Side-chain changes in a minibinder against a Bifidobacterium ABC transporter

The starting design is a 67-residue minibinder that sits with one strand paired along a strand of its target, an ABC transporter from Bifidobacterium, possibly a single domain of it. All structures and binding changes here are computational predictions, not laboratory measurements.

Target: MLRLNNIMPLSKSSARVVEEKRVTGRLEFTCTFTLNDTADRPWAQEMTVDINVSLMGEHDNRAELMHAQNTYAVGFTEAADGASPEVTDAVWPYVRPDVVECFRTYGLPADAIPLHMMASGDDGSVEDAAVPV

Starting design: MKYYAEKINEEFNEEEGYVEFRIKDEDGKVVYDSEKVILLKPADVEIEIDKDEDNLIVTYKIIFEVN

A model of the two together, with the target as the first chain:
């Protein structure tokens, strides 16, 4: 059974692309999770979280407002096979505060940063107890 | 290789809301049956899952309005 035992922030880098005092309109927030094995570290795996926020325009035009990359040393009960939904849900409670901080730092509205990416408490067993028809 | 997220339900109330997905592989096989993204405001949510060799890479796209 896969469980997160340890997580430690390694680096955070970010950049505001456009100076904007007030952001209004349609925004696209993307958050990409990548898991890699390490070779020369005291930790087995690293999670990379790539963040982009863009203001959407007409005809699918976008203006990038900010991009960021946060990296974390992660240790699971066994090495994970990649950034599966189960893995991303396990790390999200520790990643989310850094995403909120990043939005706040650059004056971006954090309203739609998800509380949970994949978990509603339905990690298998709760679904089996769902109300019968 | 690419997975497809199918939105199967969404519900929003005063406290929180969710968008629920079923994730399928290229052959239409269900890989994840019920996955919920929990939010405090309505948004368009997309999930993209790629498999590069043995690695899954998950991307969440959240599109929302700002006043």
């Amino acid at each position: 059974m896969l469980r997160l035992n340890n997580i430690m922030p390694l680096s955070k880098s970010s950049a505001r692309v456009v100076e904007e005092k007030r952001v209004t309109g349609r925004l696209e927030f993307t958050c990409t999770f990548t898991l890699n094995d390490t070779a020369d570290r005291p930790w087995a795996q690293e999670m990379t979280v790539d963040i982009n926020v863009s203001l959407m325009g007409e005809h699918d035009n976008r203006a990038e407002l900010m991009h960021a990359q946060n990296t974390y040393a992660v240790g699971f009960t066994e090495a994970a096979d990649g950034a599966s939904p189960e893995v991303t849900d396990a790390v999200w409670p520790y990643v989310r505060p850094d995403v909120v901080e990043c939005f706040r730092t650059y004056g971006l509205p954090a309203d739609a940063i998800p509380l949970h990416m994949m978990a509603s408490g339905d990690d298998g067993s709760v679904e089996d107890a769902a109300v019968p028809v | 290789m690419k997975y497809y997220a199918e939105k199967i339900n969404e519900e929003f109330n005063e406290e929180e809301g969710y968008v629920e997905f079923r994730i399928k592989d290229e052959d239409g096989k269900v890989v994840y049956d019920s996955e919920k993204v929990i939010l405090l405001k309505p948004a368009d949510v997309e999930i993209e899952i790629d498999k590069d060799e043995d690695n899954l890479i998950v991307t969440y796209k959240i599109i929302f309005e700002v006043n």

Binder V58, Y60, I62, F64 and V66 form backbone hydrogen bonds with target F33, C31, F29, L27 and G25, respectively. A second binder strand follows the target loop from P114 to M118. Binder K41 and D44 form salt bridges with target D111 and R26. Each mutant is made from, and compared with, the best design so far.

Mutant 1. Once K41H and E65L are made, the predicted interaction with the target is preserved. In the binder loop, H41 still touches target D111 and A112 but lacks lysine's salt bridge to D111. On the pairing strand, L65 contacts target G25 where glutamate met R26. Neither change is kept.

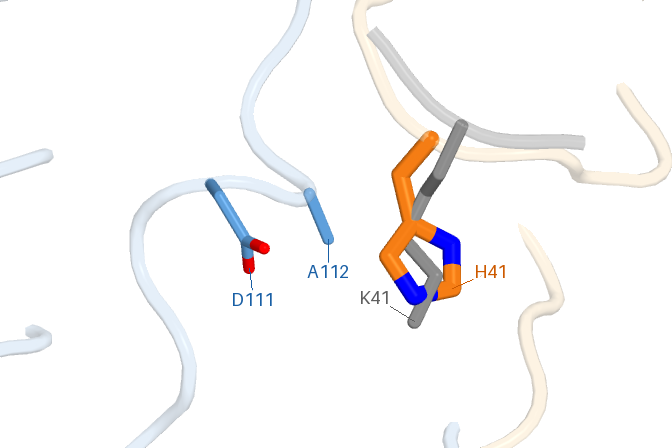
K41H beside target D111 and A112, with the old side chain gray, the new one orange and target residues blue. The close-ups each come from a single predicted structure, whose polar contacts are dashed; the discussion ignores those that don't recur across predictions.

Mutant 2. With T59N, the binder is likely on par with the best design so far. Asparagine on the pairing strand retains the hydrogen bond to target T32 but not threonine's packing, which therefore seems dispensable here. Binder K61 also gains a salt bridge with target E28. The change is not kept.

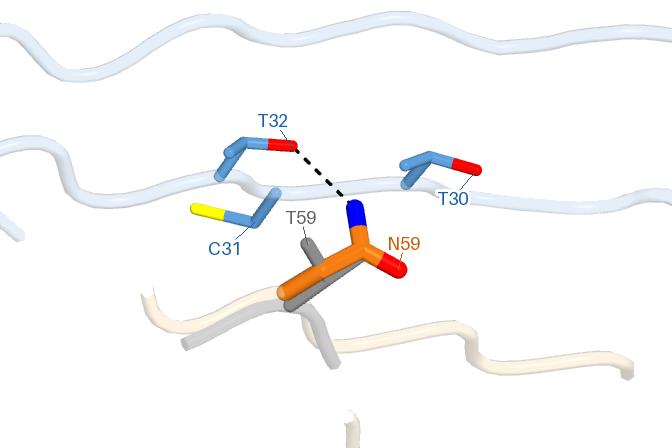
T59N with target T30, C31 and T32.

Mutant 3. The predicted effect of I38T and I47V on binding is neutral. Like isoleucine, T38 lies against target L115 and H116 and bonds to their backbone, an interaction that needs no particular side chain. Binder position 47 has no steady target contact before or after. Both changes are dropped.

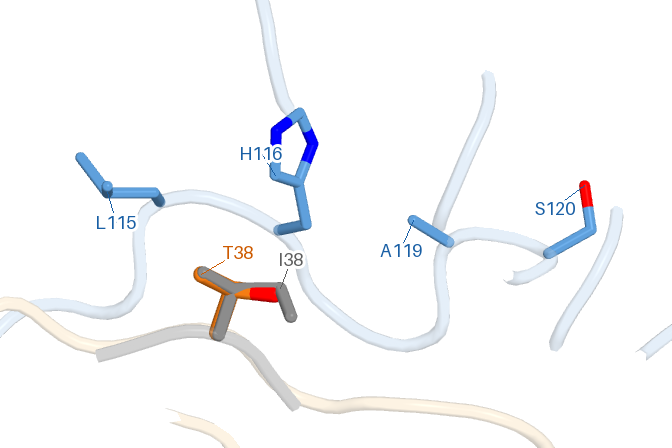
I38T with target L115, H116, A119 and S120.

Mutant 4. Once I38V and I63W are made, the modelled interaction is strengthened. V38 keeps the same contacts with target L115 and H116. On the pairing strand, I63 touched target E28 and M56, whereas W63 lies against R26 and E28 and hydrogen-bonds to E28. A broad indole ring with an NH donor plausibly suits these long, charged side chains, although neither change is tested alone. Both are carried forward.

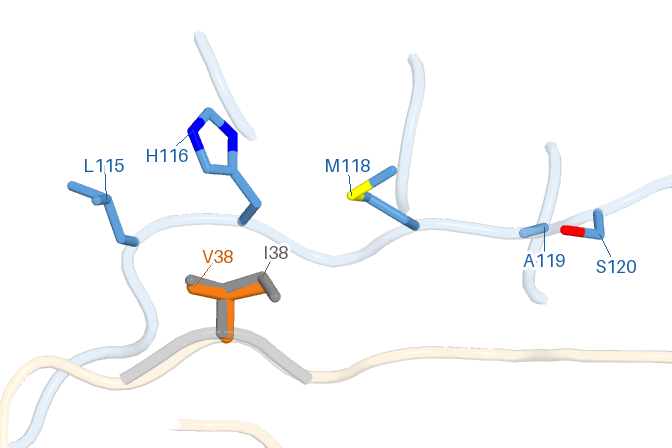
I38V with target L115, H116 and M118 to S120.

Mutant 5. I49S gives what is likely a poorer binder than the best design so far. From a neighboring binder strand, I49 rests against P85 in a target helix. Small, polar serine makes no steady contact, suggesting that nonpolar cover of this proline is useful. I49 stays.

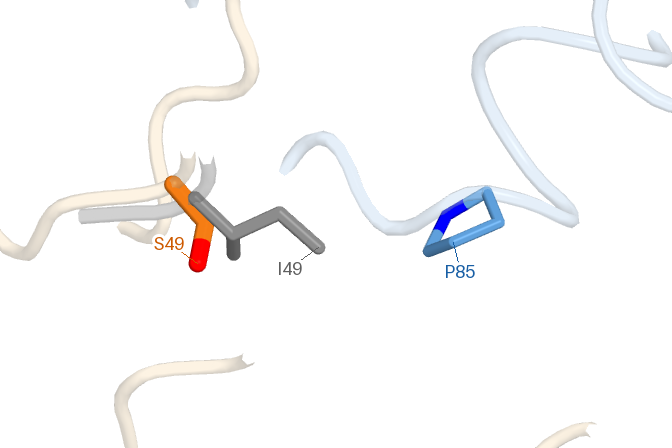
I49S with target P85.

Mutant 6. The predicted effect of K41H alone is strongly detrimental. Lysine touched target D111 and A112 and paired with the charge of D111; with histidine, the binder cannot be placed reliably. Shorter and mostly uncharged, histidine is a poor partner for aspartate. Yet it was tolerated in mutant 1, alongside E65L and before I38V and I63W, so its cost appears to depend on context. It is rejected.

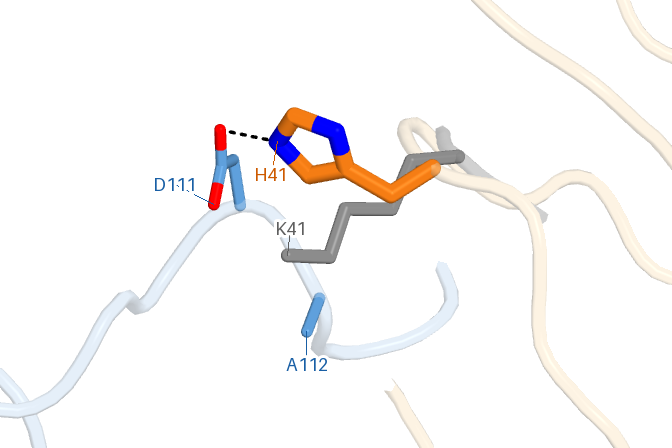
K41H with target D111 and A112.

Mutant 7. Once I62M is made, the predicted interaction is severely undermined. Methionine retains the backbone bond to target F29 and the packing against F29 and P114, and also reaches M117. These contacts do not explain the loss, though the compact, branched isoleucine may fit better than a long, flexible chain. I62 stays.

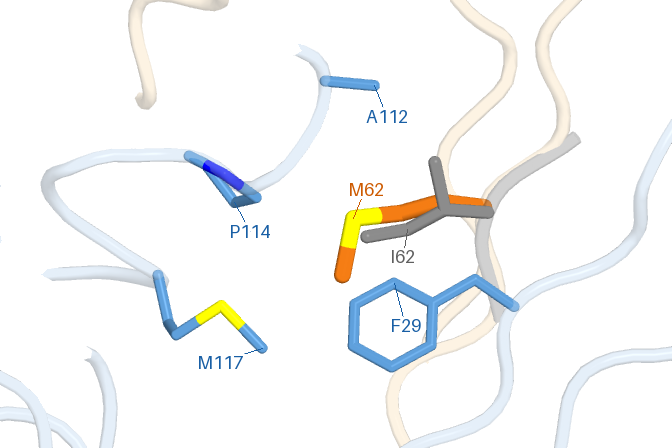
I62M with target F29, A112, P114 and M117.

Mutant 8. With I57H and I62T, the binder is likely far poorer than the best design so far. I57 only grazed target T32 to T34 and A83, while I62 sat against target F29 and P114. The mutant has no dependable modelled placement, and this pair alone cannot show which change is responsible. Neither is kept.

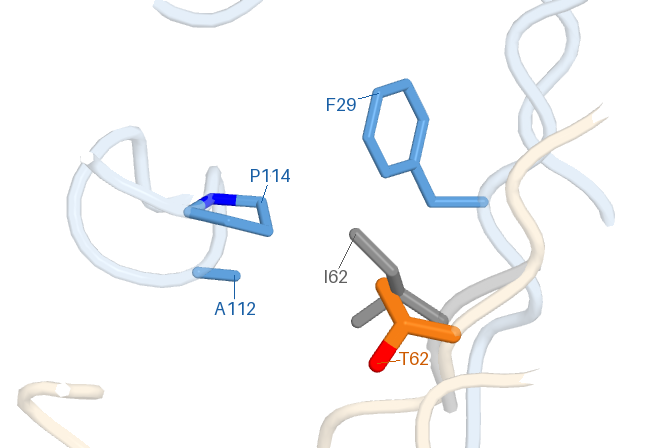
I62T with target F29, A112 and P114.

Mutant 9. The predicted effect of I62T alone is strongly detrimental. The binder again has no reliable placement, so this change suffices without I57H. Threonine is branched like isoleucine but smaller and polar, probably a poor match for the nonpolar rings of target F29 and P114. Together with the methionine result, this suggests that both shape and hydrophobicity matter. I62 stays.

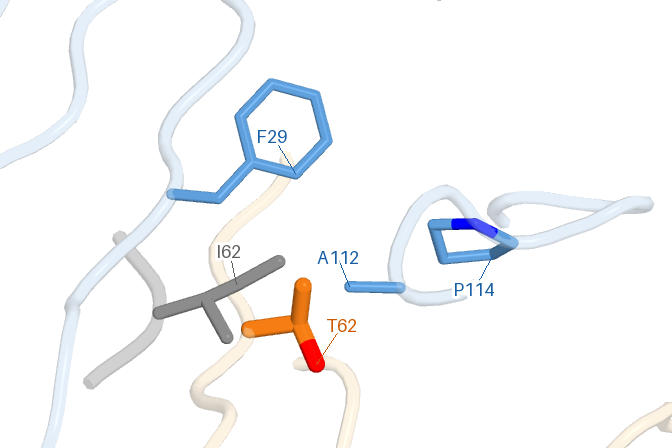
I62T with target F29, A112 and P114.

Mutant 10. Once V58N is made, the modelled interaction is preserved. Valine touched target A83, S84 and T88; asparagine retains A83 and the backbone bond to target F33. It also hydrogen-bonds to T88, while binder Y60 loses its own bond to that residue, so one polar contact may simply replace another. The change is not kept.

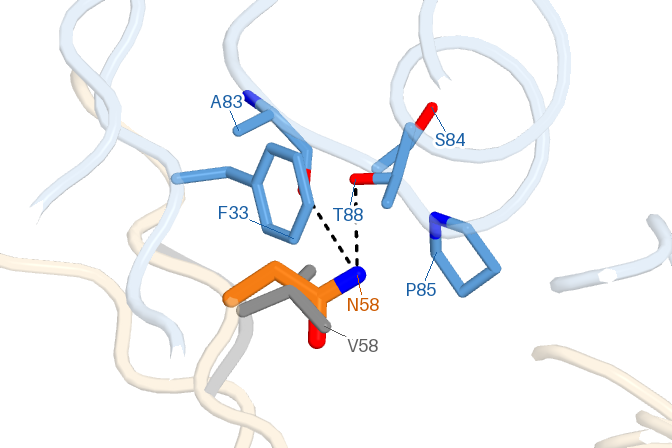
V58N with target F33, A83, S84, P85 and T88.

Mutant 11. V30N and T59Y give a binder likely on par with the best design so far. Binder position 30, in a loop, has no steady target contact either way. Y59 lies against target T32 without threonine's hydrogen bond, and binder E35 now sits near the like charge of target D89. Both changes are dropped.

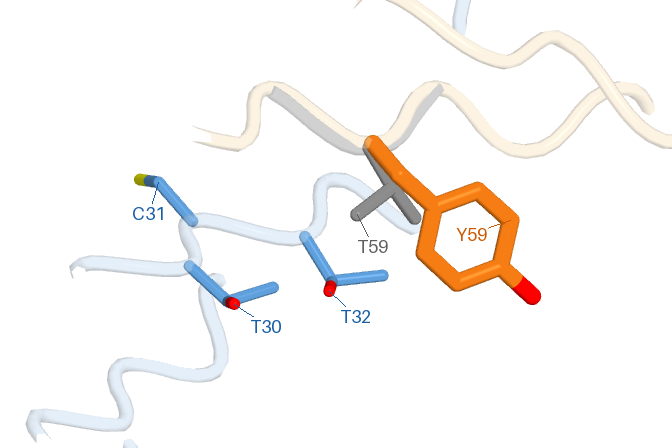
T59Y with target T30, C31 and T32.

Mutant 12. The predicted effect of D44E on binding is neutral. The longer acid forms the same salt bridge with target R26, whose flexible side chain can presumably meet either length. Added contacts with target M117 and M118 elsewhere bring no evident gain. D44 stays.

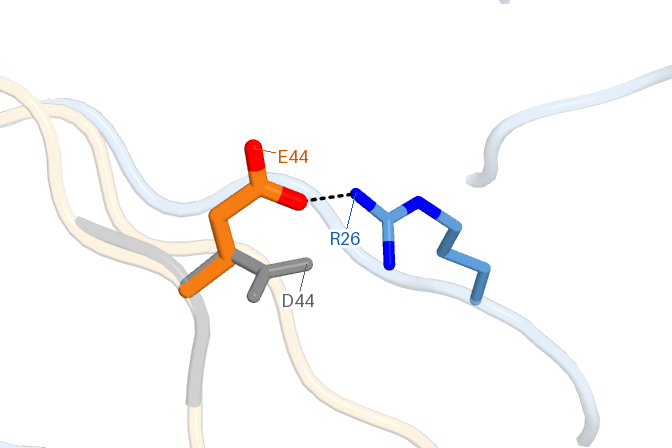
D44E with target R26.

Mutant 13. Once E35Q is made, the predicted interaction is strengthened. Both side chains touch target P85 and M118 from the binder strand that follows the target loop. Removing a charge may suit these nonpolar neighbors and the nearby acidic target D89. Elsewhere, binder Y60 gains a hydrogen bond to the backbone of target M117, and binder L56 shifts its backbone bond from target A83 to L35. E35Q is carried forward.

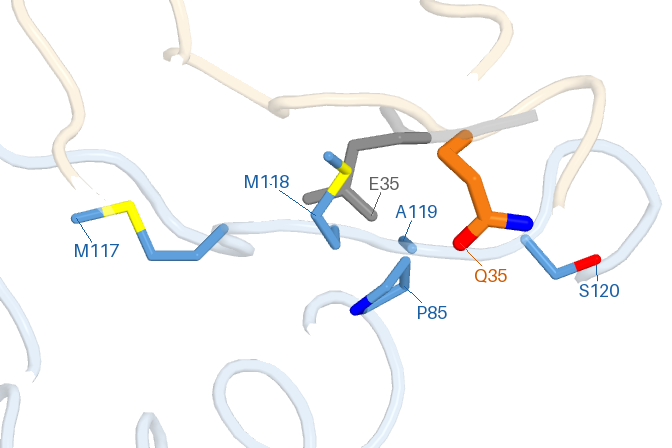
E35Q with target P85 and M117 to S120.

Mutant 14. With V58I and Y60F, the binder is likely on par with the best design so far. I58 keeps valine's contacts with target F33 and T88. F60 loses the hydrogen bonds to target T88 and the M117 backbone, but its ring still meets F33, T88 and M117 and also reaches M118. The hydroxyl thus seems dispensable, at least alongside I58. Neither change is kept.

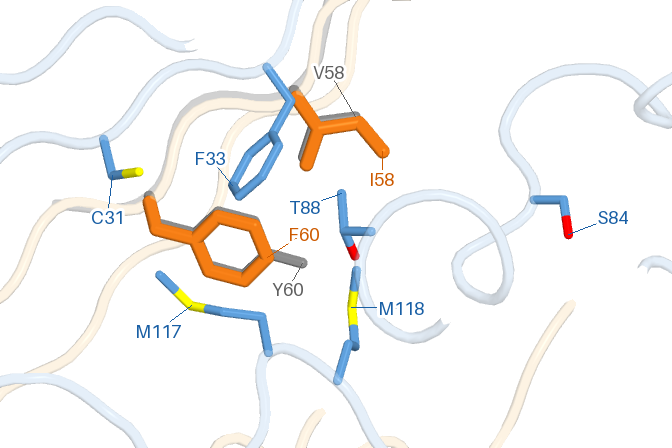
Y60F and V58I with target C31, F33, S84, T88, M117 and M118.

Mutant 15. The predicted effect of K41R on binding is favorable. In the best design so far, K41 touches target D111 and A112 but no longer forms its salt bridge. R41 keeps both contacts and restores the bridge to D111, probably helped by its longer reach and broad charged group. K41R is carried forward.

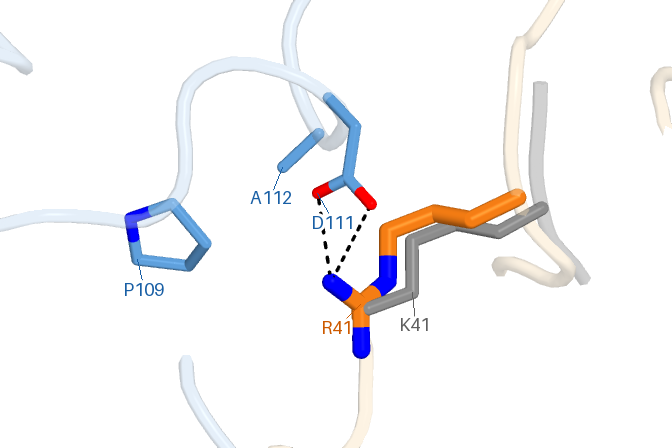
K41R with target P109, D111 and A112.

Mutant 16. Once I23A and E53Q are made, the modelled interaction is undermined. Binder I23 reached target M118 from a strand, a contact alanine does not maintain, while loop position 53 has no steady contact either way. Binder S34 also loses its backbone bond to target G121. Reduced cover of M118 is a plausible cause, but the changes are not separated. Both are rejected.

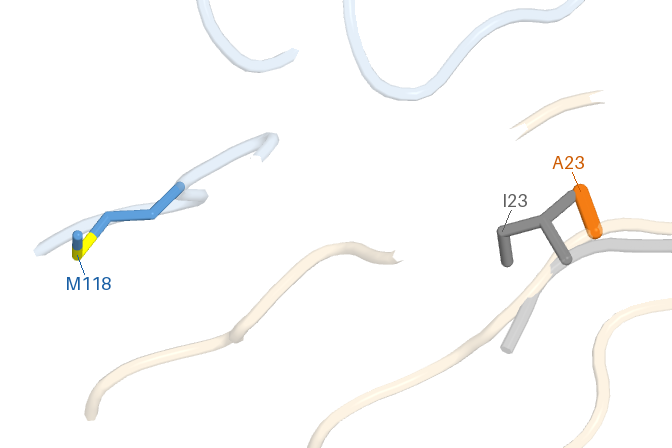
I23A with target M118.

Mutant 17. Y60N gives what is likely a poorer binder than the best design so far. Asparagine keeps the backbone bond to target C31 and contact with M117, but loses the packing against F33 and T88 and both side-chain hydrogen bonds. Since phenylalanine was tolerated in mutant 14, the missing ring is the likelier cause. Y60 stays.

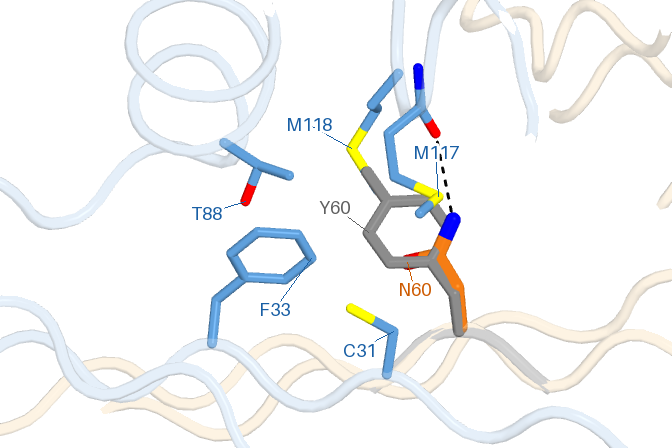
Y60N with target C31, F33, T88, M117 and M118.

Mutant 18. The predicted effect of T59Y alone is detrimental. Tyrosine replaces the hydrogen bond to target T32 with packing, and binder Y3 loses contact with target P85. The same hydrogen bond was lost without evident cost in mutant 11, alongside V30N in an earlier design, so it cannot fully explain the result. T59 stays.

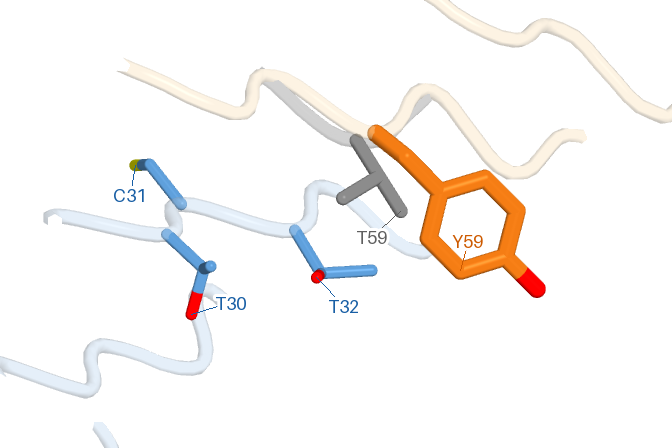
T59Y with target T30, C31 and T32.

Mutant 19. Once Y3H and V66I are made, the predicted interaction is undermined. In a binder loop, H3 lacks tyrosine's contact with target P85, and binder I49 loses that contact too. At the end of the pairing strand, I66 keeps the backbone bond to target G25 and contact with L27, but not T24. Uncovering P85 would fit mutant 5, though either change could be responsible. Both are rejected.

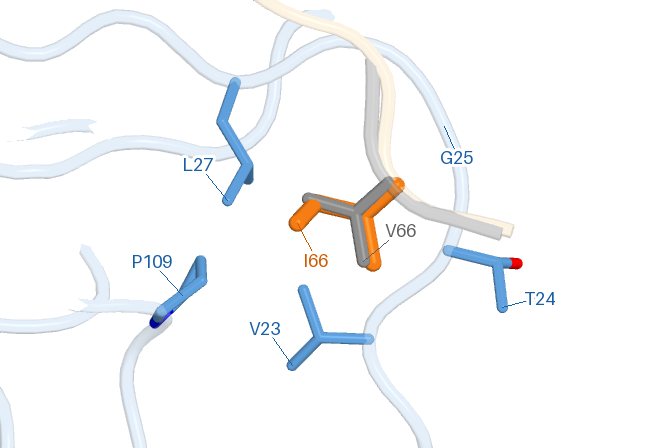
V66I with target V23, T24, G25, L27 and P109.

The best design overall is mutant 15, which carries E35Q, I38V, K41R and I63W. It is predicted to bind far better than the starting design, with a confidently modelled interface.

Final design: MKYYAEKINEEFNEEEGYVEFRIKDEDGKVVYDSQKVVLLRPADVEIEIDKDEDNLIVTYKIWFEVN

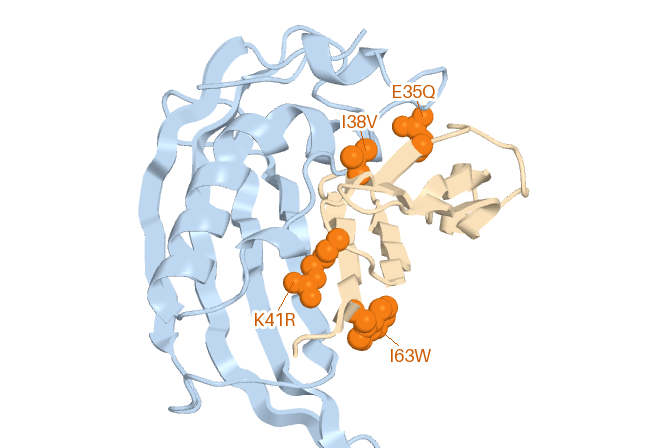
The final complex, with the target pale blue, the binder pale orange and side chains that differ from the start as orange spheres.

The predictions favor a binder that pairs its backbone with target G25 to L35 and fills the adjoining nonpolar surface. Along that binder strand, they favor isoleucine at 62 against target F29 and P114, and an aromatic ring at 60 against target F33 and M117. Binder F64, against target L27, is present throughout but untested. Tryptophan at 63, beside target R26 and E28, is favored together with valine at 38.

Around the strand, the predictions favor arginine at binder position 41 for target D111 and uncharged glutamine at 35. They also favor nonpolar cover of target P85 by binder I49, with less certain support for binder Y3 there and binder I23 at target M118. Binder positions 38 and 58 tolerate small polar or branched nonpolar side chains, and either acid serves at 44. The changes to avoid are methionine or threonine at 62, serine at 49 and asparagine at 60, while histidine at 41 and tyrosine at 59 carry a predicted cost that depends on the rest of the design.